# Fitting a minibinder to a weevil glutathione S-transferase

The site on this glutathione S-transferase 1-like protein from Curculionoidea poses a problem of mixed chemistry. Much of it is a C-terminal helix, where small nonpolar residues and a phenylalanine lie among glutamates and lysines. A binder, here a helical one of 93 residues, has to cover the nonpolar surface without stranding the charges. Nothing was measured: every structure and outcome below comes from a predictive model.

Target: MAPKLYGIAVSPPVRSVLICAEALKLPLEFVTVNILAGDQLKEDFLKKNPLHTVPVLEDDDGTIIIDSHAILIYLVSKYKKNDPLYPLDNLKQKIRIDERLFFEGGTLSHRLGNVQSPLFKGIKPTESTLGLLKEGLGFLEAFLVNNKTKYIAGNNVTIADFSIVTTVTCIDNYVPYSQFPQLKAYIERPQKLPWYKVNEEGNVQLAGFIKSKLES

Starting binder: SRADRALEKAERAIRGGPEDRKAVIRALLEAYSVVSIERGEPLSKPLFRAALSALRGADPESQKLLLRILLLDARRNPEAREEVLREVERRAR

The predicted pose of the binder on its target:
Amino acid sequence: MAPKLYGIAVSPPVRSVLICAEALKLPLEFVTVNILAGDQLKEDFLKKNPLHTVPVLEDDDGTIIIDSHAILIYLVSKYKKNDPLYPLDNLKQKIRIDERLFFEGGTLSHRLGNVQSPLFKGIKPTESTLGLLKEGLGFLEAFLVNNKTKYIAGNNVTIADFSIVTTVTCIDNYVPYSQFPQLKAYIERPQKLPWYKVNEEGNVQLAGFIKSKLES
Amino acid sequence: SRADRALEKAERAIRGGPEDRKAVIRALLEAYSVVSIERGEPLSKPLFRAALSALRGADPESQKLLLRILLLDARRNPEAREEVLREVERRAR
């Protein structure tokens, strides 16, 4: 039985897992949880994840994993041991990937949430919250300038890129990444890779929703 | 359903005419989002043709977004894909 992924492709962290599955050629059973309609707050979903967040992975033995970064690590570690996407046998590379995943969650996604959660309730972004989001993109620019790597955690694609690319292409709806030259070059580089097309539809769907909320 | 409401909203925006192209584009973007998420189906032919028509007069950013939506929607309908590709070719001239 294929693992089940609960979510909606509109969500950047859900797309990061879908991209990972595509890169691994791993079939997942996708179970729609429409967070735009509040489905994540229903009792049957809350029993799986009291945080009422997506994505949620349910393995074939009933094991539940509720954080997109943890899901990314789990899928690569289980299905492609020692793959460059998450190399268990290279401590320094693994730690750099972990560092970028923590940055994505603690800085990028946190600051994005401070803009999006109020917006979806009718409260438009402020100069302050947009400024913090822009600063987050600036940190990514500094990583790329200082480390001189093709991708965010090195010269090979890793699960950190799946997480950061999906989040940054969402942030672009609020703060254009094009104003950061190295970040722009970085984001455009994966667009030629086969897995990037998984990001396209959900990103467009979310952009349409965001534009509607900003202009209402 | 939410998809039915979004489709009805898009149809009303089209009937209101092209004077408020931003409202038509916004309703079409919402309809595409809800219908593709909930049903996995293409937009109806009348809505698809209205979306294609809305490209004329949209600002450049909205044109790019709308073209991407039409190309993605057309993955579910080969005839629509041909219409989108003809429109892209026409604009390139």

The binder's second helix runs along target Gln205, Gly208 and Ser212, while its fourth covers Val204 and forms salt bridges with Glu200 and Glu201. Each trial makes replacements in the template, the best design so far, and is compared with it.

## Ile69Val

Ile69Val leaves the prediction essentially level, and the template stands. Isoleucine in the fourth helix rests against target Val204, which the shorter valine only grazes. That contact seems dispensable, perhaps because binder Arg68 and Leu72 also cover Val204.

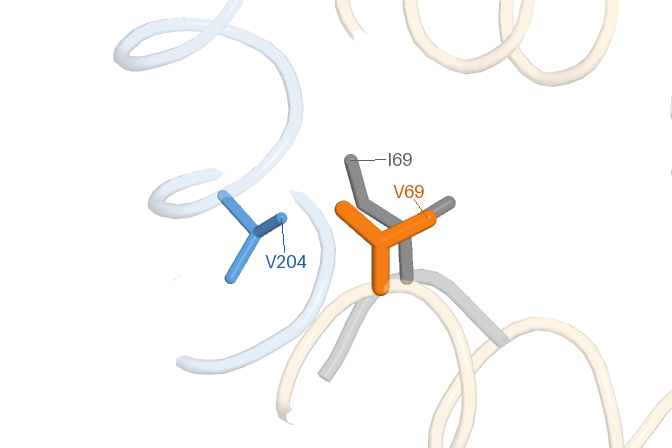
Ile69Val beside target Val204, with the old side chain gray, the new one orange and target residues blue. Throughout, dashed lines are the polar contacts of just the one model drawn; the text goes by what most predictions agree on, which may be fewer bonds.

## Leu29Thr

With Leu29Thr, predicted binding is weaker. Leucine in the second helix lies over target Gly208; with threonine, the model cannot place the binder reliably. Glycine leaves a hollow on a helix surface, which a short, polar side chain probably fills poorly.

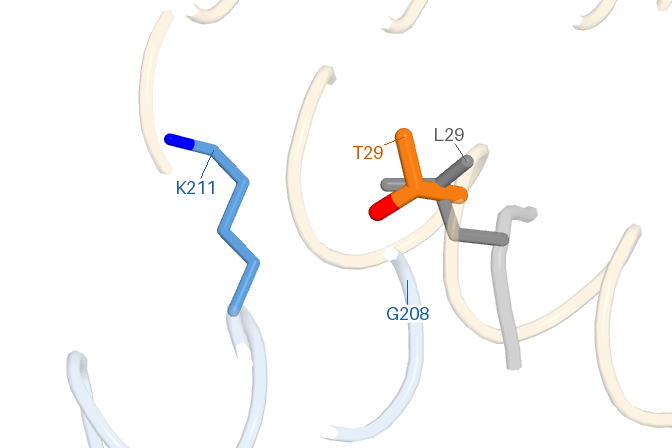
Leu29Thr with target Gly208 and Lys211.

## Ile37Glu and Leu65Ile

Ile37Glu with Leu65Ile comes out far behind in the prediction. Binder Ile37 normally meets target Ile8, Val10 and Gln205, and Leu65 leans on Lys211, but the variant has no dependable pose. A carboxylate beside nonpolar residues is a plausible cause, though the two effects cannot be separated.

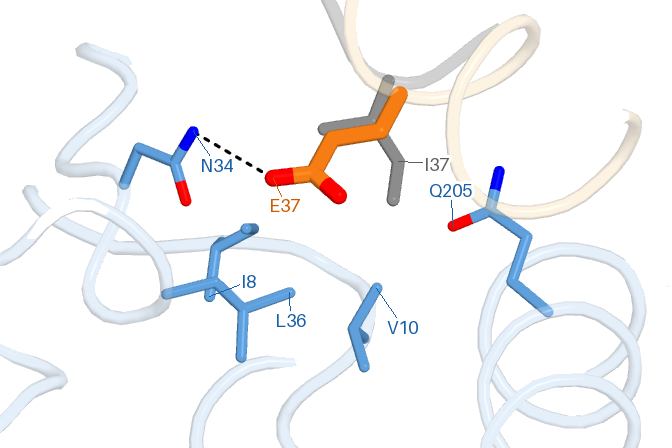
Ile37Glu with target Ile8, Val10, Asn34, Leu36 and Gln205.

## Leu29Ile and Arg68Tyr

Together, Leu29Ile and Arg68Tyr underperform badly in silico. The original residues cover target Gly208 and Val204 respectively, and without them the docking is uncertain. Isoleucine branches close to the backbone and tyrosine puts a rigid ring in place of a flexible chain; either might spoil the fit.

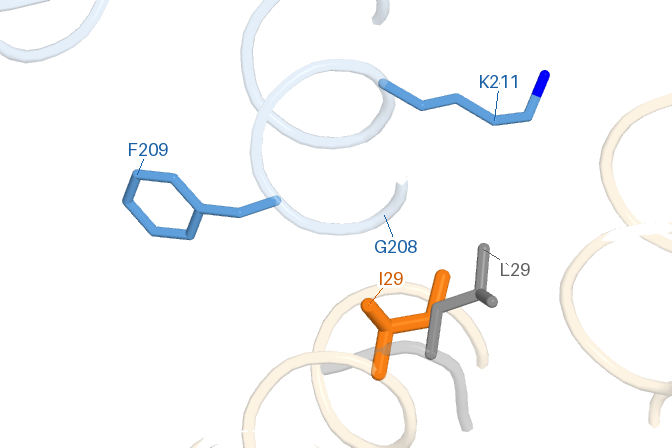
Leu29Ile with target Gly208, Phe209 and Lys211.

## Ile14Val and Leu29Phe

Predicted binding is much stronger with Ile14Val and Leu29Phe, and both enter the template. Position 14, in the first helix, has no lasting target contact with either residue. Phe29 retains target Gly208 and adds Lys211, while binder Arg26 gains a hydrogen bond to the backbone of target Glu215. A flat ring should lie well over a glycine and along a lysine's methylenes, although this trial cannot apportion the credit.

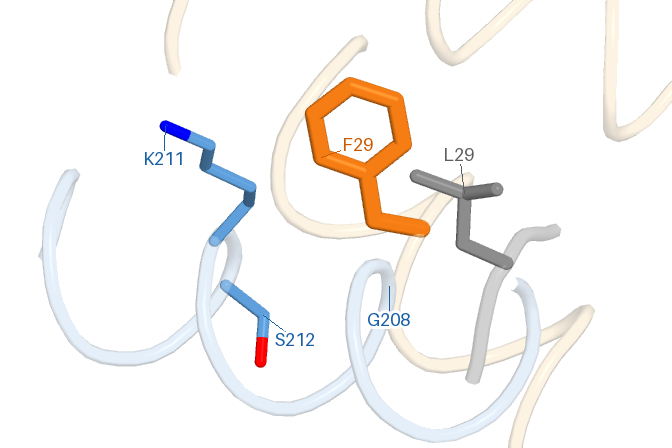
Leu29Phe with target Gly208, Lys211 and Ser212.

## Val34Met

Val34Met comes out ahead in the prediction and is carried forward. Valine in the second helix makes no consistent target contact, whereas methionine reaches target Leu36 and Phe209. Binder Glu30 also gains a salt bridge with target Lys213. The longer, pliable side chain probably helps by burying nonpolar surface beyond valine's reach.

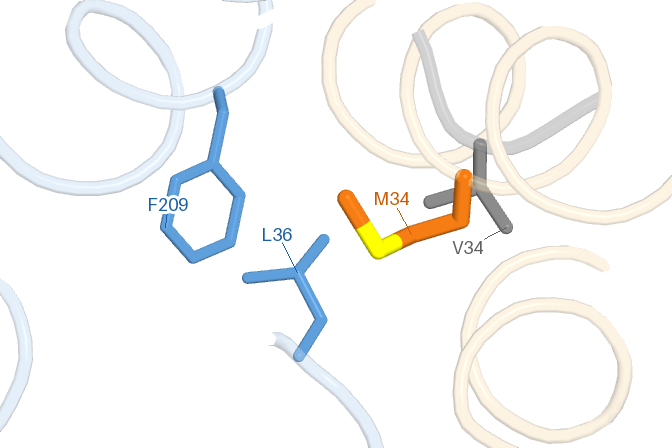
Val34Met with target Leu36 and Phe209.

## Glu30His

By the score, Glu30His is about equal to the template, which keeps its glutamate. The salt bridge to target Lys213 goes, but histidine touches Phe209 and Ser212 and hydrogen-bonds to the serine. The new contacts may simply offset the old.

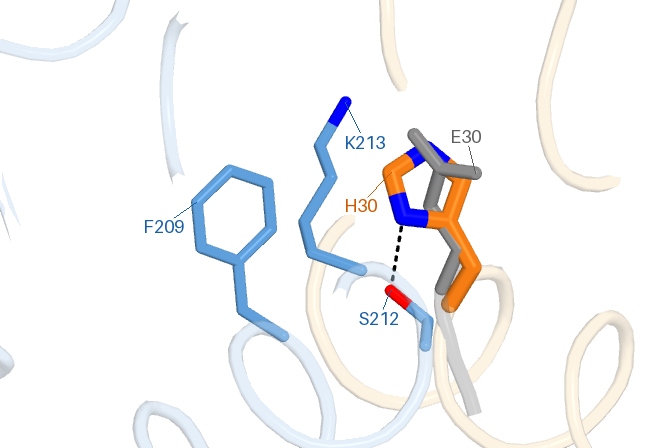
Glu30His with target Phe209, Ser212 and Lys213.

## Met34Trp and Arg68Met

Met34Trp plus Arg68Met makes little difference in silico, and neither is kept. Tryptophan meets target Leu36 and Phe209 as methionine does, and Met68 takes over arginine's contact with Val204. Unless opposing effects cancel, position 34 has room for more bulk and position 68 can do without its charge.

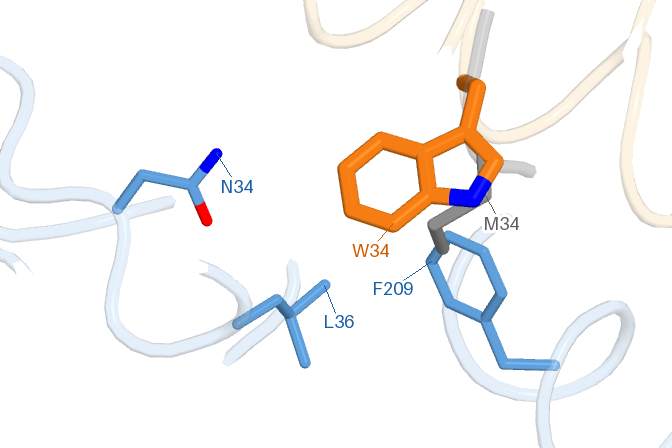
Met34Trp with target Asn34, Leu36 and Phe209.

## Phe29Leu and Arg76Lys

The variant carrying Phe29Leu and Arg76Lys is inferior by the score. Leucine still touches target Gly208 and Lys211, and Lys76 preserves the salt bridge to Glu201. Elsewhere, binder Glu30 loses target Lys213 while binder Glu61 pairs with Lys211. So even an exchange of bridges does not clearly explain the decline.

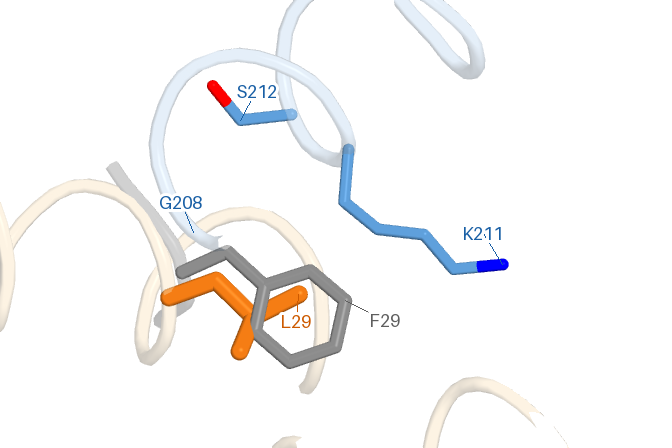
Phe29Leu with target Gly208, Lys211 and Ser212.

## Arg26Lys and Phe29Leu

Arg26Lys combined with Phe29Leu falls far behind in the prediction. Arginine in the second helix spans target Ser212, Glu215 and Ser216, whereas lysine reaches only the serines. Leu29 keeps the ring's partners but may cover them less fully. Either replacement could be responsible.

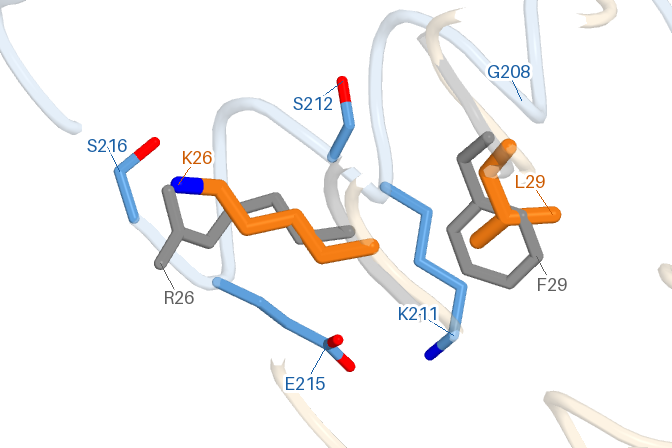
Arg26Lys and Phe29Leu with target Gly208, Lys211, Ser212, Glu215 and Ser216.

## Arg26Lys and Leu65Arg

Pairing Arg26Lys with Leu65Arg gives much weaker predicted binding. Lys26 forms a salt bridge with target Glu215 but leaves both serines. In the fourth helix, Leu65 sits against target Ala207 and Lys211, while Arg65 merely brushes the lysine. Binder Arg2 also moves close to target Lys213. Lost nonpolar contact and neighbouring positive charges may both contribute, but neither replacement is isolated.

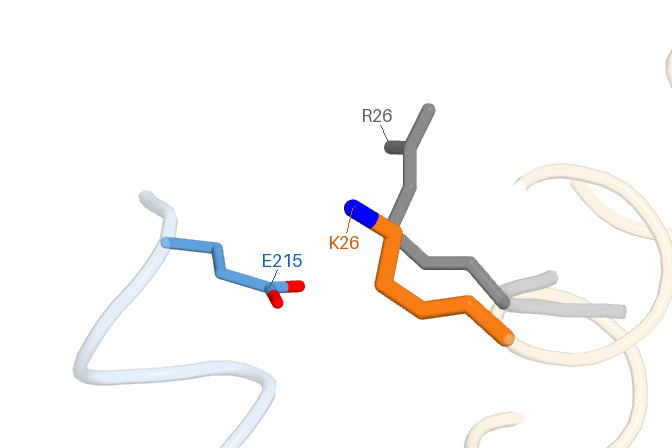
Arg26Lys with target Glu215, the old binder superimposed on the new pose.

## Phe29Trp

Phe29Trp underperforms by a wide margin in silico. The indole keeps target Gly208 and Lys211, adds Ala207 and hydrogen-bonds to the backbone of Val204. However, binder Arg26 loses target Ser212 and Ser216, and binder Glu30 loses its bridge to Lys213. The larger ring seems to gain its own contacts by displacing its neighbours.

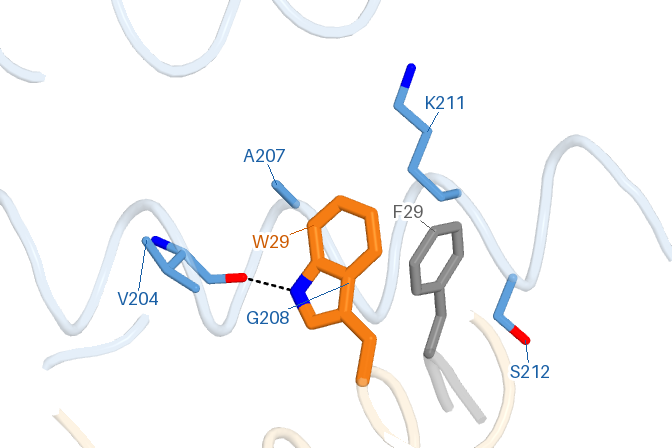
Phe29Trp with target Val204, Ala207, Gly208, Lys211 and Ser212.

## Glu38Arg

Glu38Arg is markedly inferior by the score. The glutamate makes only glancing contact with target Asn34, yet with arginine the model finds no trustworthy arrangement. So slight a contact does not explain so large a loss; the charge reversal may matter more widely.

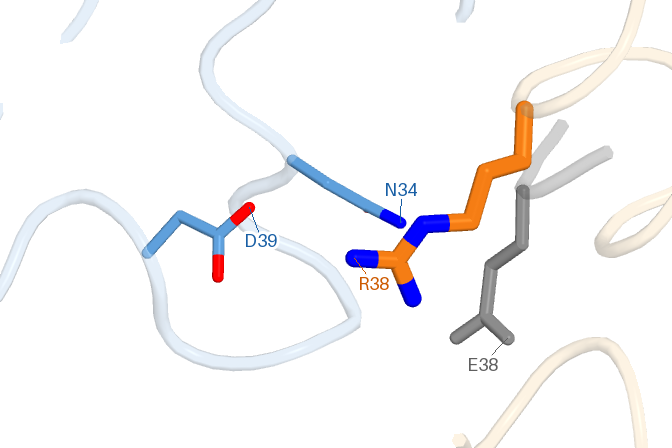
Glu38Arg with target Asn34 and Asp39.

## Phe29Leu

On its own, Phe29Leu makes predicted binding far weaker. Leucine holds target Lys211 but loses Gly208, and binder Arg2 and Glu30 part from target Leu36 and Lys213. This isolates the phenylalanine's value and suggests that its ring seats the whole helix. It also means that the earlier losses involving Phe29Leu need not implicate Arg76Lys or Arg26Lys.

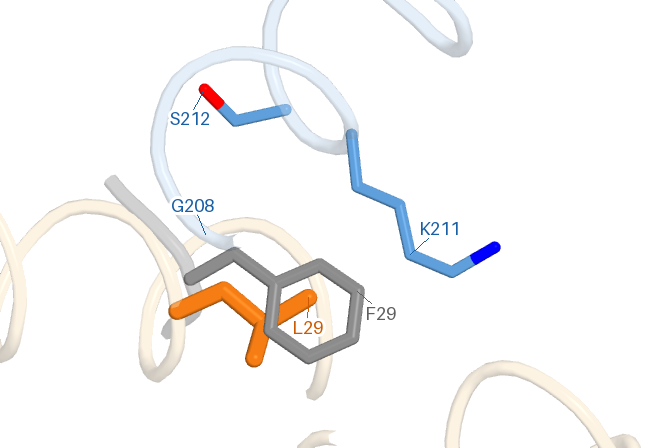
Phe29Leu with target Gly208, Lys211 and Ser212.

## Leu52Met and Arg68Lys

Leu52Met with Arg68Lys outperforms the template in silico, and both are adopted. Position 52, in the third helix, makes no persistent target contact before or after, and Lys68 lies against target Val204 as arginine does. The contacts do not explain the gain, and neither replacement can claim it alone.

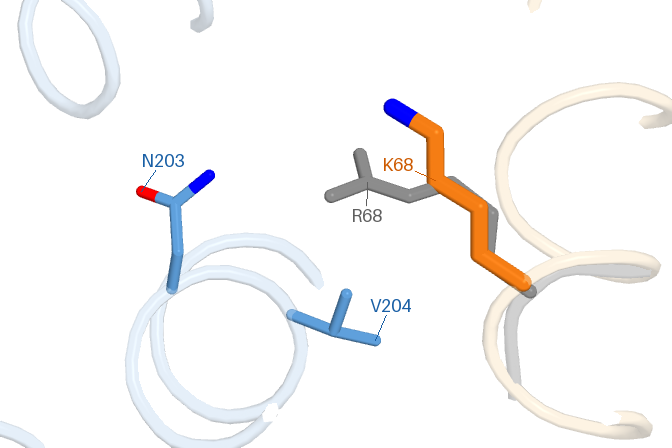
Arg68Lys with target Asn203 and Val204.

## What this target asks of a binder

The best design carries Ile14Val, Leu29Phe, Val34Met, Leu52Met and Arg68Lys. It comes out far ahead of the start in the prediction, with a confidently modelled interface.

Final binder: SRADRALEKAERAVRGGPEDRKAVIRALFEAYSMVSIERGEPLSKPLFRAAMSALRGADPESQKLLLKILLLDARRNPEAREEVLREVERRAR

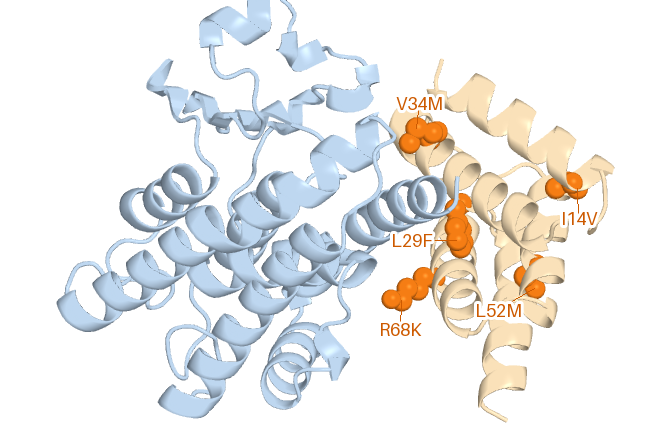
The final complex, with the target pale blue, the binder pale orange and side chains that differ from the start as orange spheres.

The predictions favor, above all, phenylalanine at binder position 29, over target Gly208 and Lys211. Leucine seems too small and tryptophan too large, and threonine does worse than leucine. They also favor a long nonpolar side chain at binder position 34, reaching target Leu36 and Phe209. Binder Ile37, Leu65 and Leu72 extend the nonpolar contact to target Val10, Ala207 and Val204, and position 68 appears to suit a flexible chain against Val204.

Around this core, binder Arg75 and Arg76 pair with target Glu200 and Glu201, binder Glu61 and Glu30 pair with target Lys211 and Lys213, and binder Arg26 holds the end of the target helix. These ion pairs are mostly untested individually, and histidine serves about as well at position 30. The predictions argue against arginine at binder position 38 and, more tentatively because the replacements came in pairs, against glutamate at 37 or arginine at 65. Here they favor side chains that fill the available space while leaving their neighbours' contacts intact.